Tuning a minibinder against a bacterial restriction subunit

The starting design is a 65-residue minibinder that lays two helices across a mostly helical patch of restriction subunit R, from a bacterial type I restriction-modification system.

Target: MIHDNVHVGEVHQLEEFVLDADVIEDIFNNPDPKKTKELEKILIKRFQKHAGDLKFKKLSERLEELRDKAEKGLISSIEFIKELCKLAKETILAEKELEQSMQDKTPKAALTELFLELKTDQTPAVVERIVTDIDAIVRIVRFPGWQQSVSGEREVQKSLRKALLKYKLHKDQALFERAYGYIKEYY

Starting binder: SASPRARFELSLLELLYEVFKRQFKEKIKKLKGGKARSFARKADIFLRGLMKIIRRRRREVRAAN

Folding the sequences together gives this model.
Amino acid sequence: MIHDNVHVGEVHQLEEFVLDADVIEDIFNNPDPKKTKELEKILIKRFQKHAGDLKFKKLSERLEELRDKAEKGLISSIEFIKELCKLAKETILAEKELEQSMQDKTPKAALTELFLELKTDQTPAVVERIVTDIDAIVRIVRFPGWQQSVSGEREVQKSLRKALLKYKLHKDQALFERAYGYIKEYY
Amino acid sequence: SASPRARFELSLLELLYEVFKRQFKEKIKKLKGGKARSFARKADIFLRGLMKIIRRRRREVRAAN
Repeated sequence: MIHDNVHVGEVHQLEEFVLDADVIEDIFNNPDPKKTKELEKILIKRFQKHAGDLKFKKLSERLEELRDKAEKGLISSIEFIKELCKLAKETILAEKELEQSMQDKTPKAALTELFLELKTDQTPAVVERIVTDIDAIVRIVRFPGWQQSVSGEREVQKSLRKALLKYKLHKDQALFERAYGYIKEYY
Repeated sequence: SASPRARFELSLLELLYEVFKRQFKEKIKKLKGGKARSFARKADIFLRGLMKIIRRRRREVRAAN
């Protein structure tokens, strides 16, 4: 199947790992041609898995443009790695959004209304899920220096509202402002 | 010291505790009689459960320093 005499330790291990924001940040901060090529291959597989989806088709087209520019020498290897990592983060976000839209076909209730239906032993999981969702989406959309950019701030704020919208907390302005303050402080 | 992610998550948990406490208090004001009492009991259990999580995370952050 995959065992065609490839270097097992290096290639096999990267192909088996779940692609997430931590892996992408590591590649961005510690560029490695092997890891960069494996990331590119993983993205191609992900786009093929979602063939027919317009969002993934656009991501695939962006990857092809990046590869063409790099082959023609129109962008530096550093620029290629930066754009590839950005594309990878967008892919993770798109897959997460697709998975959630497939799971929830019913109207979402405010978390306070959902609480009325939950057992107390489920409370930790729901709240931790909110925190995890916020952390994950922020790490996907931010880049170093985003706090000094109007467009960078707008992307993070948009993503925070989207995460809060999932739980119908998006209209709580005090929550938004304080959560955004923490994002600016820690990211 | 505790990772930035761990400190961020703790800060969000504490913020969510304050938000839920406020929203539950407002909801109780709008409910009447037995419904207000029933909701208040469930809200108290919810907030106690969340505080247990927050206290555990506080200890983890403190221990990493």

Below, positions up to 65 are the binder's and those above 100 are the target's. The binder's first helix runs past Tyr186, Tyr182, Val131 and Leu175, while its second covers Phe115 and Val127. Salt bridges reach Asp135, Asp172 and Glu128.

Every structure and outcome here is computed, with nothing measured in a lab. Each trial modifies the baseline, the best design so far.

1. Problem: Ser11 touches Tyr182 and hydrogen-bonds to Tyr186, Phe24 meets Thr112 and Phe115, and Ile45 meets Thr120. Would serine 11 to glutamine, phenylalanine 24 to methionine and isoleucine 45 to alanine strengthen binding? Solution: No, predicted binding stays about the same, and the baseline stands. Gln11 keeps only Tyr182, Met24 only Phe115, and Ala45 loses contact. The lost contacts may be minor, or offset by Leu13 now reaching Val127.

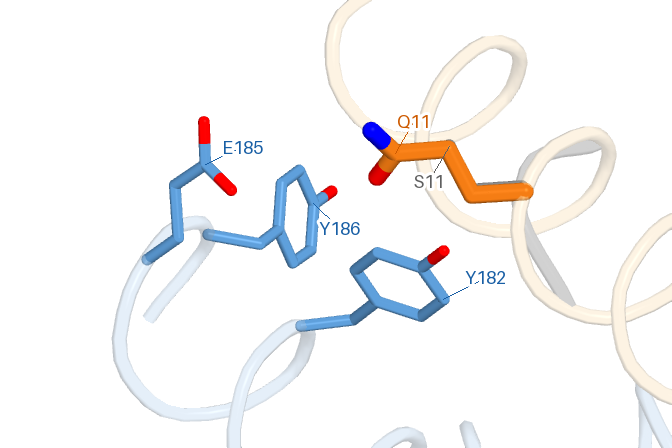
Serine 11 to glutamine near Tyr182 and Tyr186, with the old side chain gray, the new orange and target residues blue. The close-ups each come from a single predicted structure, whose polar contacts are dashed; the text goes by what most predictions agree on, which may be fewer bonds.

2. Problem: Glu9 touches Val131, Lys42 touches Phe115, and Leu15 nestles among Leu175, Arg178, Ala179 and Tyr182. Is the binder worse after glutamate 9 to aspartate, leucine 15 to isoleucine and lysine 42 to tyrosine? Solution: Yes, predicted binding is far worse, with no reliable placement. Isoleucine branches nearer the backbone and may fit leucine's niche poorly, though any change could be responsible.

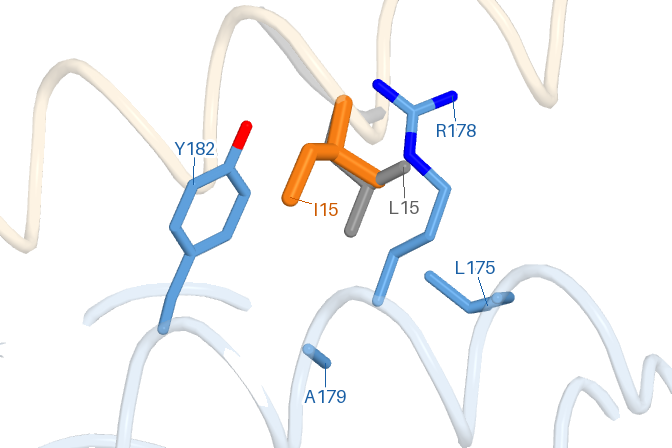
Leucine 15 to isoleucine, overlaid on the baseline pose by Leu175 and Tyr182.

3. Problem: Arg5 pairs with Asp135, Phe24 touches Thr112 and Phe115, and Phe46 spans Phe115, Thr123 and Val127. What follows from arginine 5 to isoleucine, phenylalanine 24 to arginine and phenylalanine 46 to leucine? Solution: Predicted binding is badly impaired, and docking becomes uncertain. Removing a salt bridge and two aromatic rings together probably costs too much.

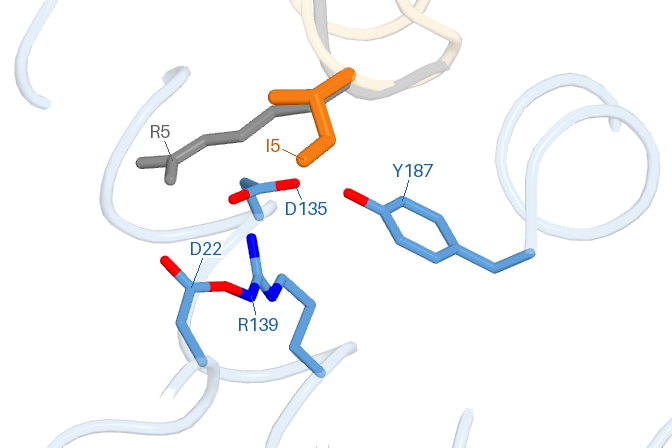
Arginine 5 to isoleucine, overlaid on the baseline pose by Asp135 and Arg139.

4. Problem: Leu15 occupies its niche, and Arg57 pairs with Glu128. Should leucine 15 to arginine with arginine 57 to tryptophan bind worse? Solution: Yes, far worse in the prediction, which finds no convincing pose. A positive charge in a greasy niche beside Arg178 is a plausible cause, as is the missing salt bridge.

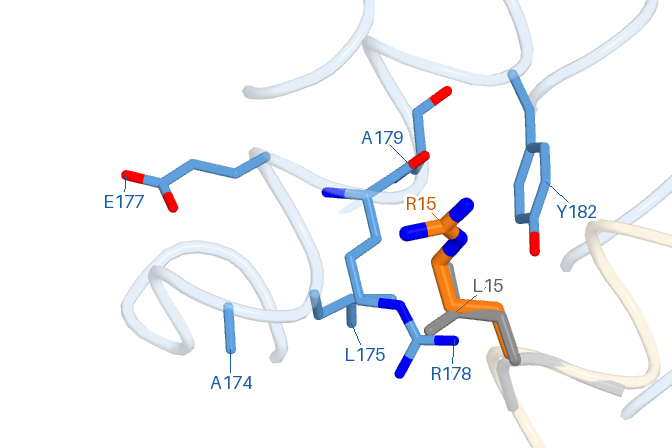
Leucine 15 to arginine, overlaid on the baseline pose by Leu175 and Arg178.

5. Problem: Arg7 touches Tyr186, Leu16 touches Ile130, and Phe39 covers Phe115 and Leu116. True or false: arginine 7 to alanine, leucine 16 to lysine and phenylalanine 39 to leucine favor binding. Solution: False; the prediction strongly disfavors them and leaves the pose unresolved. Burying lysine against Ile130 may be costly, though it is not tested alone.

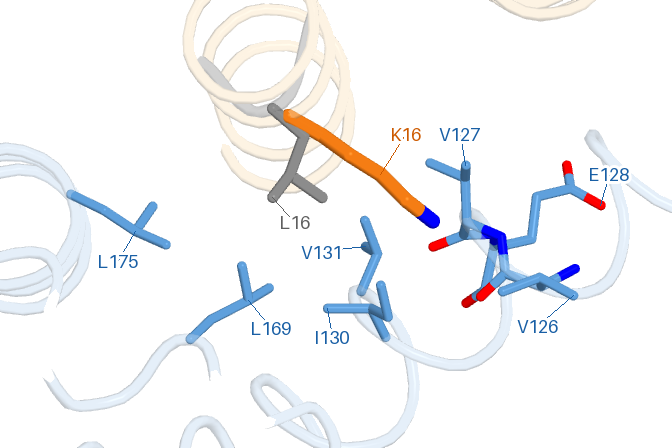
Leucine 16 to lysine, overlaid on the baseline pose by Val127 and Ile130.

6. Problem: Glu18 has no steady target partner. Would glutamate 18 to aspartate strengthen binding? Solution: No, computed binding is about the same, so Glu18 stays. Asp18 only grazes Arg178, apparently too little to matter.

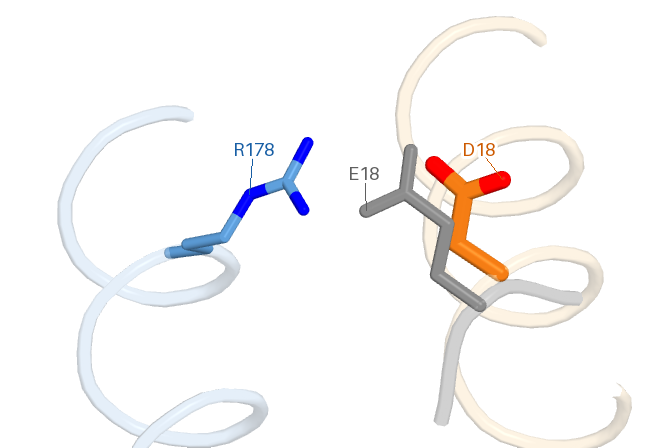
Glutamate 18 to aspartate beside Arg178.

7. Problem: Arg7 rests on Tyr186, and Ile45 on Thr120. Is the binder worse after arginine 7 to leucine and isoleucine 45 to arginine? Solution: No, it is predicted to bind better and becomes the baseline. Both positions keep their partners, while Ser11 loses its hydrogen bond and Lys42 leaves Phe115. Leucine may suit the aromatic ring and arginine the polar loop, but the contacts do not explain the gain.

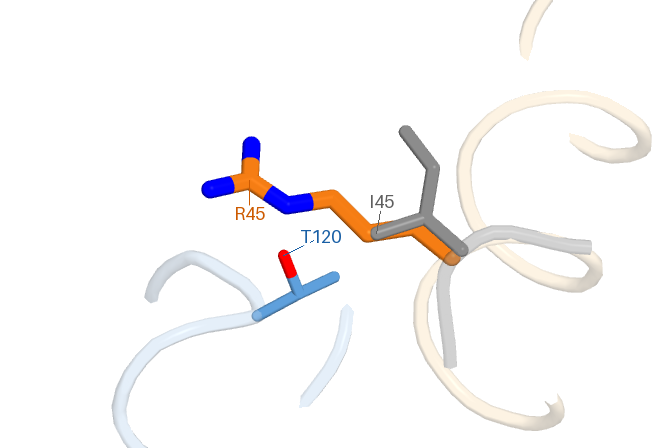
Isoleucine 45 to arginine beside Thr120.

8. Problem: Leu16 now touches Val127 and Ile130, and Phe24 touches Thr112 and Leu116. How does leucine 16 to asparagine with phenylalanine 24 to histidine fare? Solution: Modelled binding is severely impaired, without a dependable pose. Both changes bring polar groups to largely hydrophobic surfaces, which probably cannot replace their bonds to water.

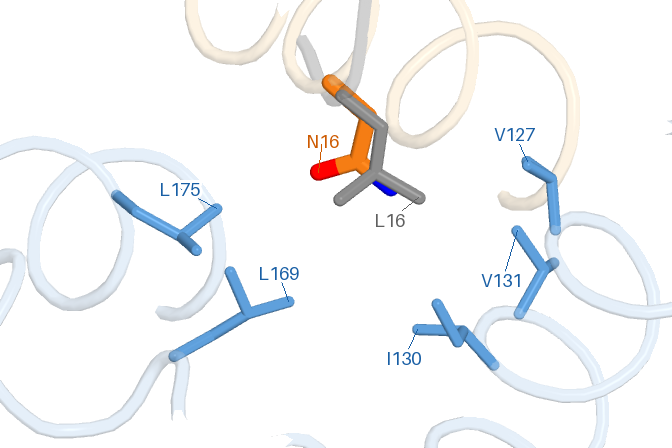
Leucine 16 to asparagine, overlaid on the baseline pose by Val127 and Ile130.

9. Problem: Ile53 lies against Pro124 and Glu128. Should isoleucine 53 to alanine bind worse? Solution: No, predicted binding roughly matches the baseline, which stands. Ala53 meets Thr123, while Phe46 trades Thr123 for Pro124, so small rearrangements seem to compensate.

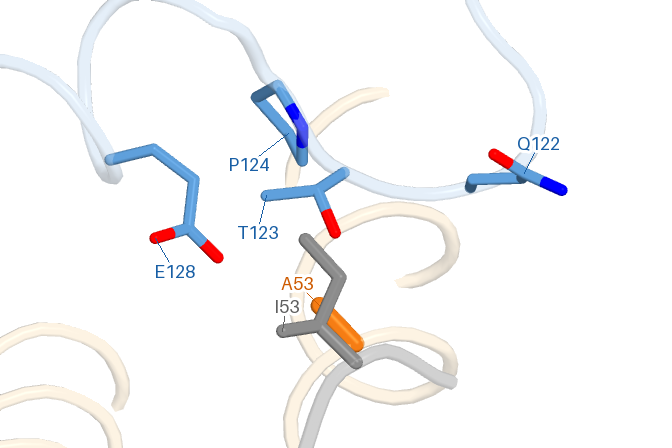
Isoleucine 53 to alanine near Thr123, Pro124 and Glu128.

10. Problem: Leu15 sits between Leu175 and Tyr182, and Arg45 touches Thr120. True or false: leucine 15 to isoleucine with arginine 45 to glutamine favors binding. Solution: False; predicted binding drops sharply, and no trustworthy pose emerges. Since position 45 tolerated alanine in trial 1, Ile15 is the likelier cause.

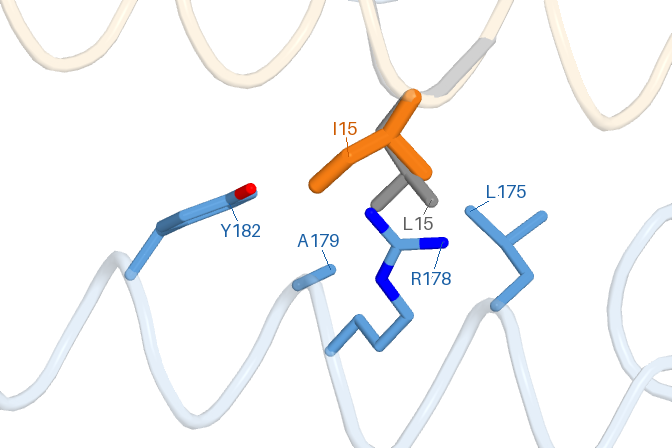
Leucine 15 to isoleucine, overlaid on the baseline pose by Ala179 and Tyr182.

11. Problem: Leu15 holds the same niche, and Gln23 hydrogen-bonds to Asp172. Would leucine 15 to isoleucine with glutamine 23 to leucine strengthen binding? Solution: No, it is expected to weaken greatly, with placement again uncertain. Ile15 recurs in three such results, suggesting that shape matters here, although it never appears alone.

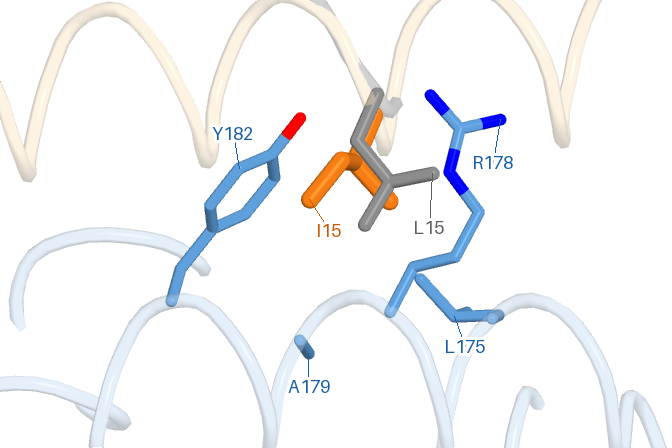
Leucine 15 to isoleucine, overlaid on the baseline pose by Leu175 and Arg178.

12. Problem: Ser11 now touches only Tyr182. Is the binder worse after serine 11 to arginine? Solution: No, predicted binding improves, making this the baseline. Arg11 lies against both Tyr182 and Tyr186 and hydrogen-bonds to the latter. Its length and flat, charged tip probably suit the two rings, of which glutamine reached only one.

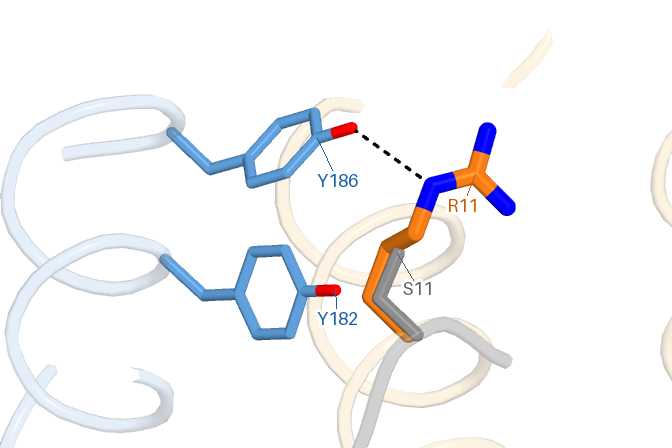
Serine 11 to arginine beside Tyr182 and Tyr186.

13. Problem: Arg57 only brushes Glu128. What does arginine 57 to tyrosine do? Solution: It impairs predicted binding, so arginine stays. Tyr57 gains a hydrogen bond to Glu128, but perhaps a positive charge near this acid is worth more.

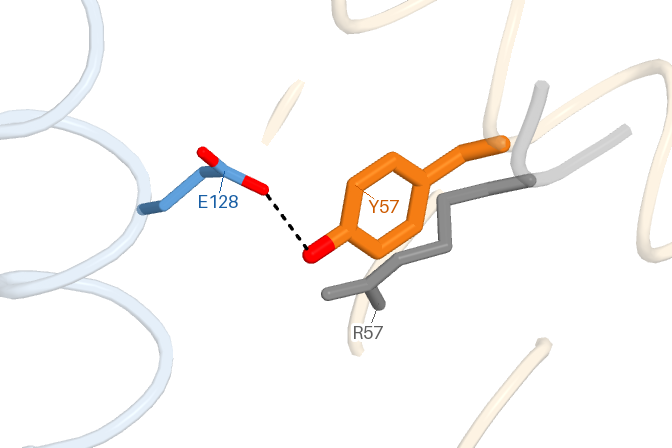
Arginine 57 to tyrosine beside Glu128.

14. Problem: Glu18 now pairs with Arg178, Lys42 touches Phe115 again, and Arg45 touches Thr120. Should glutamate 18 to leucine, lysine 42 to arginine and arginine 45 to isoleucine bind worse? Solution: Yes, the prediction falls below the baseline. Arg42 keeps Phe115, but Leu18 and Ile45 find no steady partners, and Phe8 loses Ile134. The lost salt bridge and loop contact may both contribute.

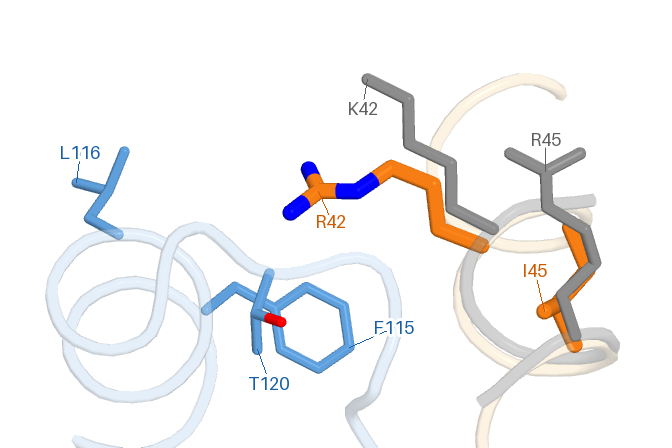
Lysine 42 to arginine and arginine 45 to isoleucine near Phe115 and Thr120.

15. Problem: Glu9 touches Val131 near the like-charged Asp135, Phe39 covers Phe115 and Leu116, and Leu50 meets Val127. True or false: glutamate 9 to isoleucine, phenylalanine 39 to leucine and leucine 50 to histidine favor binding. Solution: False; computed binding is far worse. The binder shifts, and although Ile9 keeps Val131, Leu39 and His50 lose contact and Phe46 leaves Phe115 and Thr123. The second helix seems to lose its hydrophobic grip.

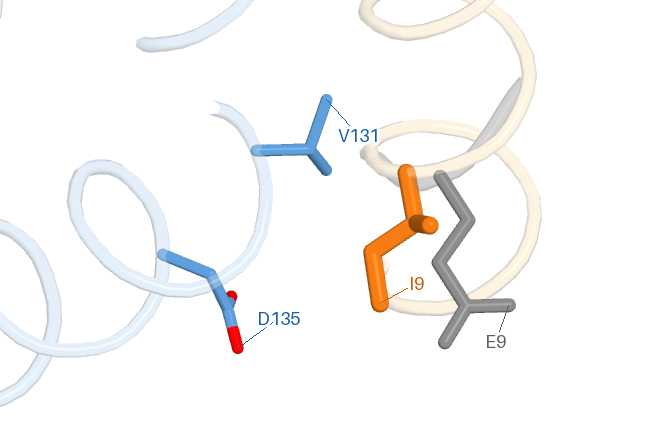
Glutamate 9 to isoleucine near Val131 and Asp135, with the old binder overlaid on the new pose.

16. Problem: Glu9 and Leu13 both touch Val131, while Gln23 grazes Thr112, Leu169 and Asp172. Would glutamate 9 to arginine, leucine 13 to tyrosine and glutamine 23 to arginine strengthen binding? Solution: Yes, predicted binding strengthens, and all three enter the baseline. Arg9 forms a salt bridge with Asp135, Tyr13 spans Val127, Glu128 and Val131 and hydrogen-bonds to Glu128, and Arg23 rests on Leu169. Turning repulsion into attraction and widening the packing probably outweigh lost contacts from Ile53 and Arg56, though no change is isolated.

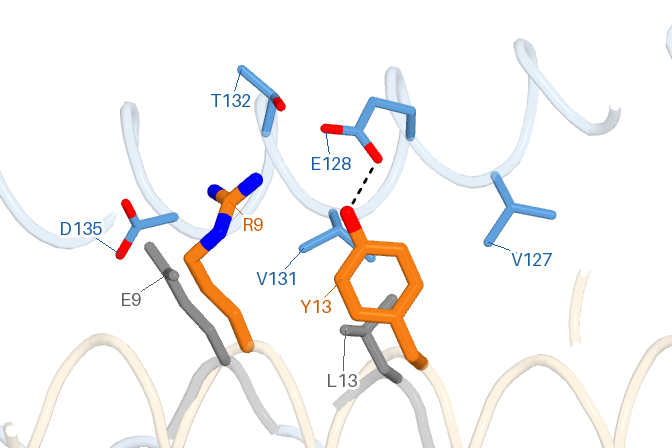
Glutamate 9 to arginine and leucine 13 to tyrosine near Glu128, Val131 and Asp135.

17. Problem: Leu12 touches Val131 and Ile134, and Arg23 touches Leu169. Is the binder worse after leucine 12 to methionine and arginine 23 to asparagine? Solution: No, modelled binding is about the same, and the baseline stands. Met12 trades Ile134 for Ala179, Asn23 meets Leu111 instead, and Arg9 gains a hydrogen bond to Thr132. These look like roughly even exchanges.

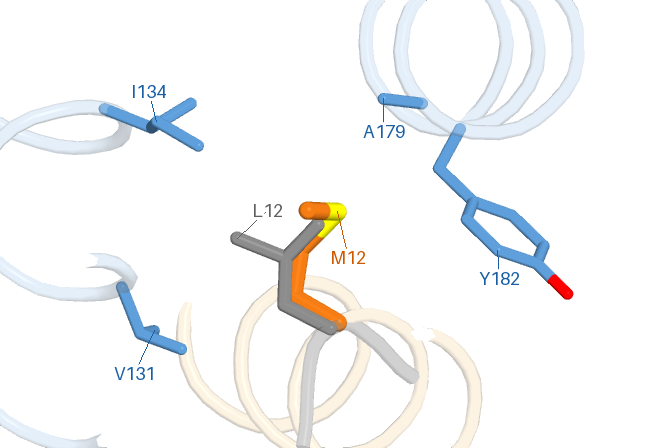
Leucine 12 to methionine near Val131, Ile134 and Ala179.

The best design comes from trial 16 and carries Leu7, Arg9, Arg11, Tyr13, Arg23 and Arg45. Its interface is confidently modelled, and its predicted binding is far better than the start's.

Final binder: SASPRALFRLRLYELLYEVFKRRFKEKIKKLKGGKARSFARKADRFLRGLMKIIRRRRREVRAAN

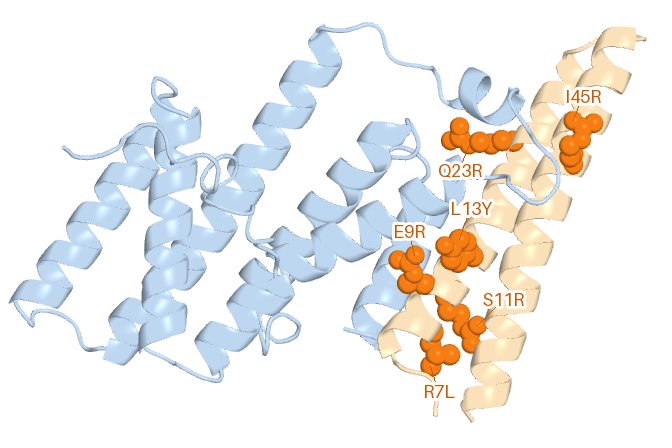
The final complex, with the target pale blue, the binder pale orange and changed side chains as orange spheres.

For this target, the predictions favor a hydrophobic core: leucine at binder position 15, nonpolar side chains at 12, 16 and 50, and phenylalanines at 39 and 46 against Phe115. Phe8 and Phe20 also make broad contacts but were never varied.

Around that core, they favor arginine at 11 against the two tyrosines, positive charges at 5 and 9 facing Asp135 and at 57 near Glu128, glutamate at 18 facing Arg178, and tyrosine at 13. Leu7 and Arg45 help as a pair, while positions 23 and 53 look more forgiving.

They argue against isoleucine or arginine at 15, polar side chains at 16, 24 or 50, and smaller side chains at 39 or 46. Those warnings come from combined changes, so each remains an inference.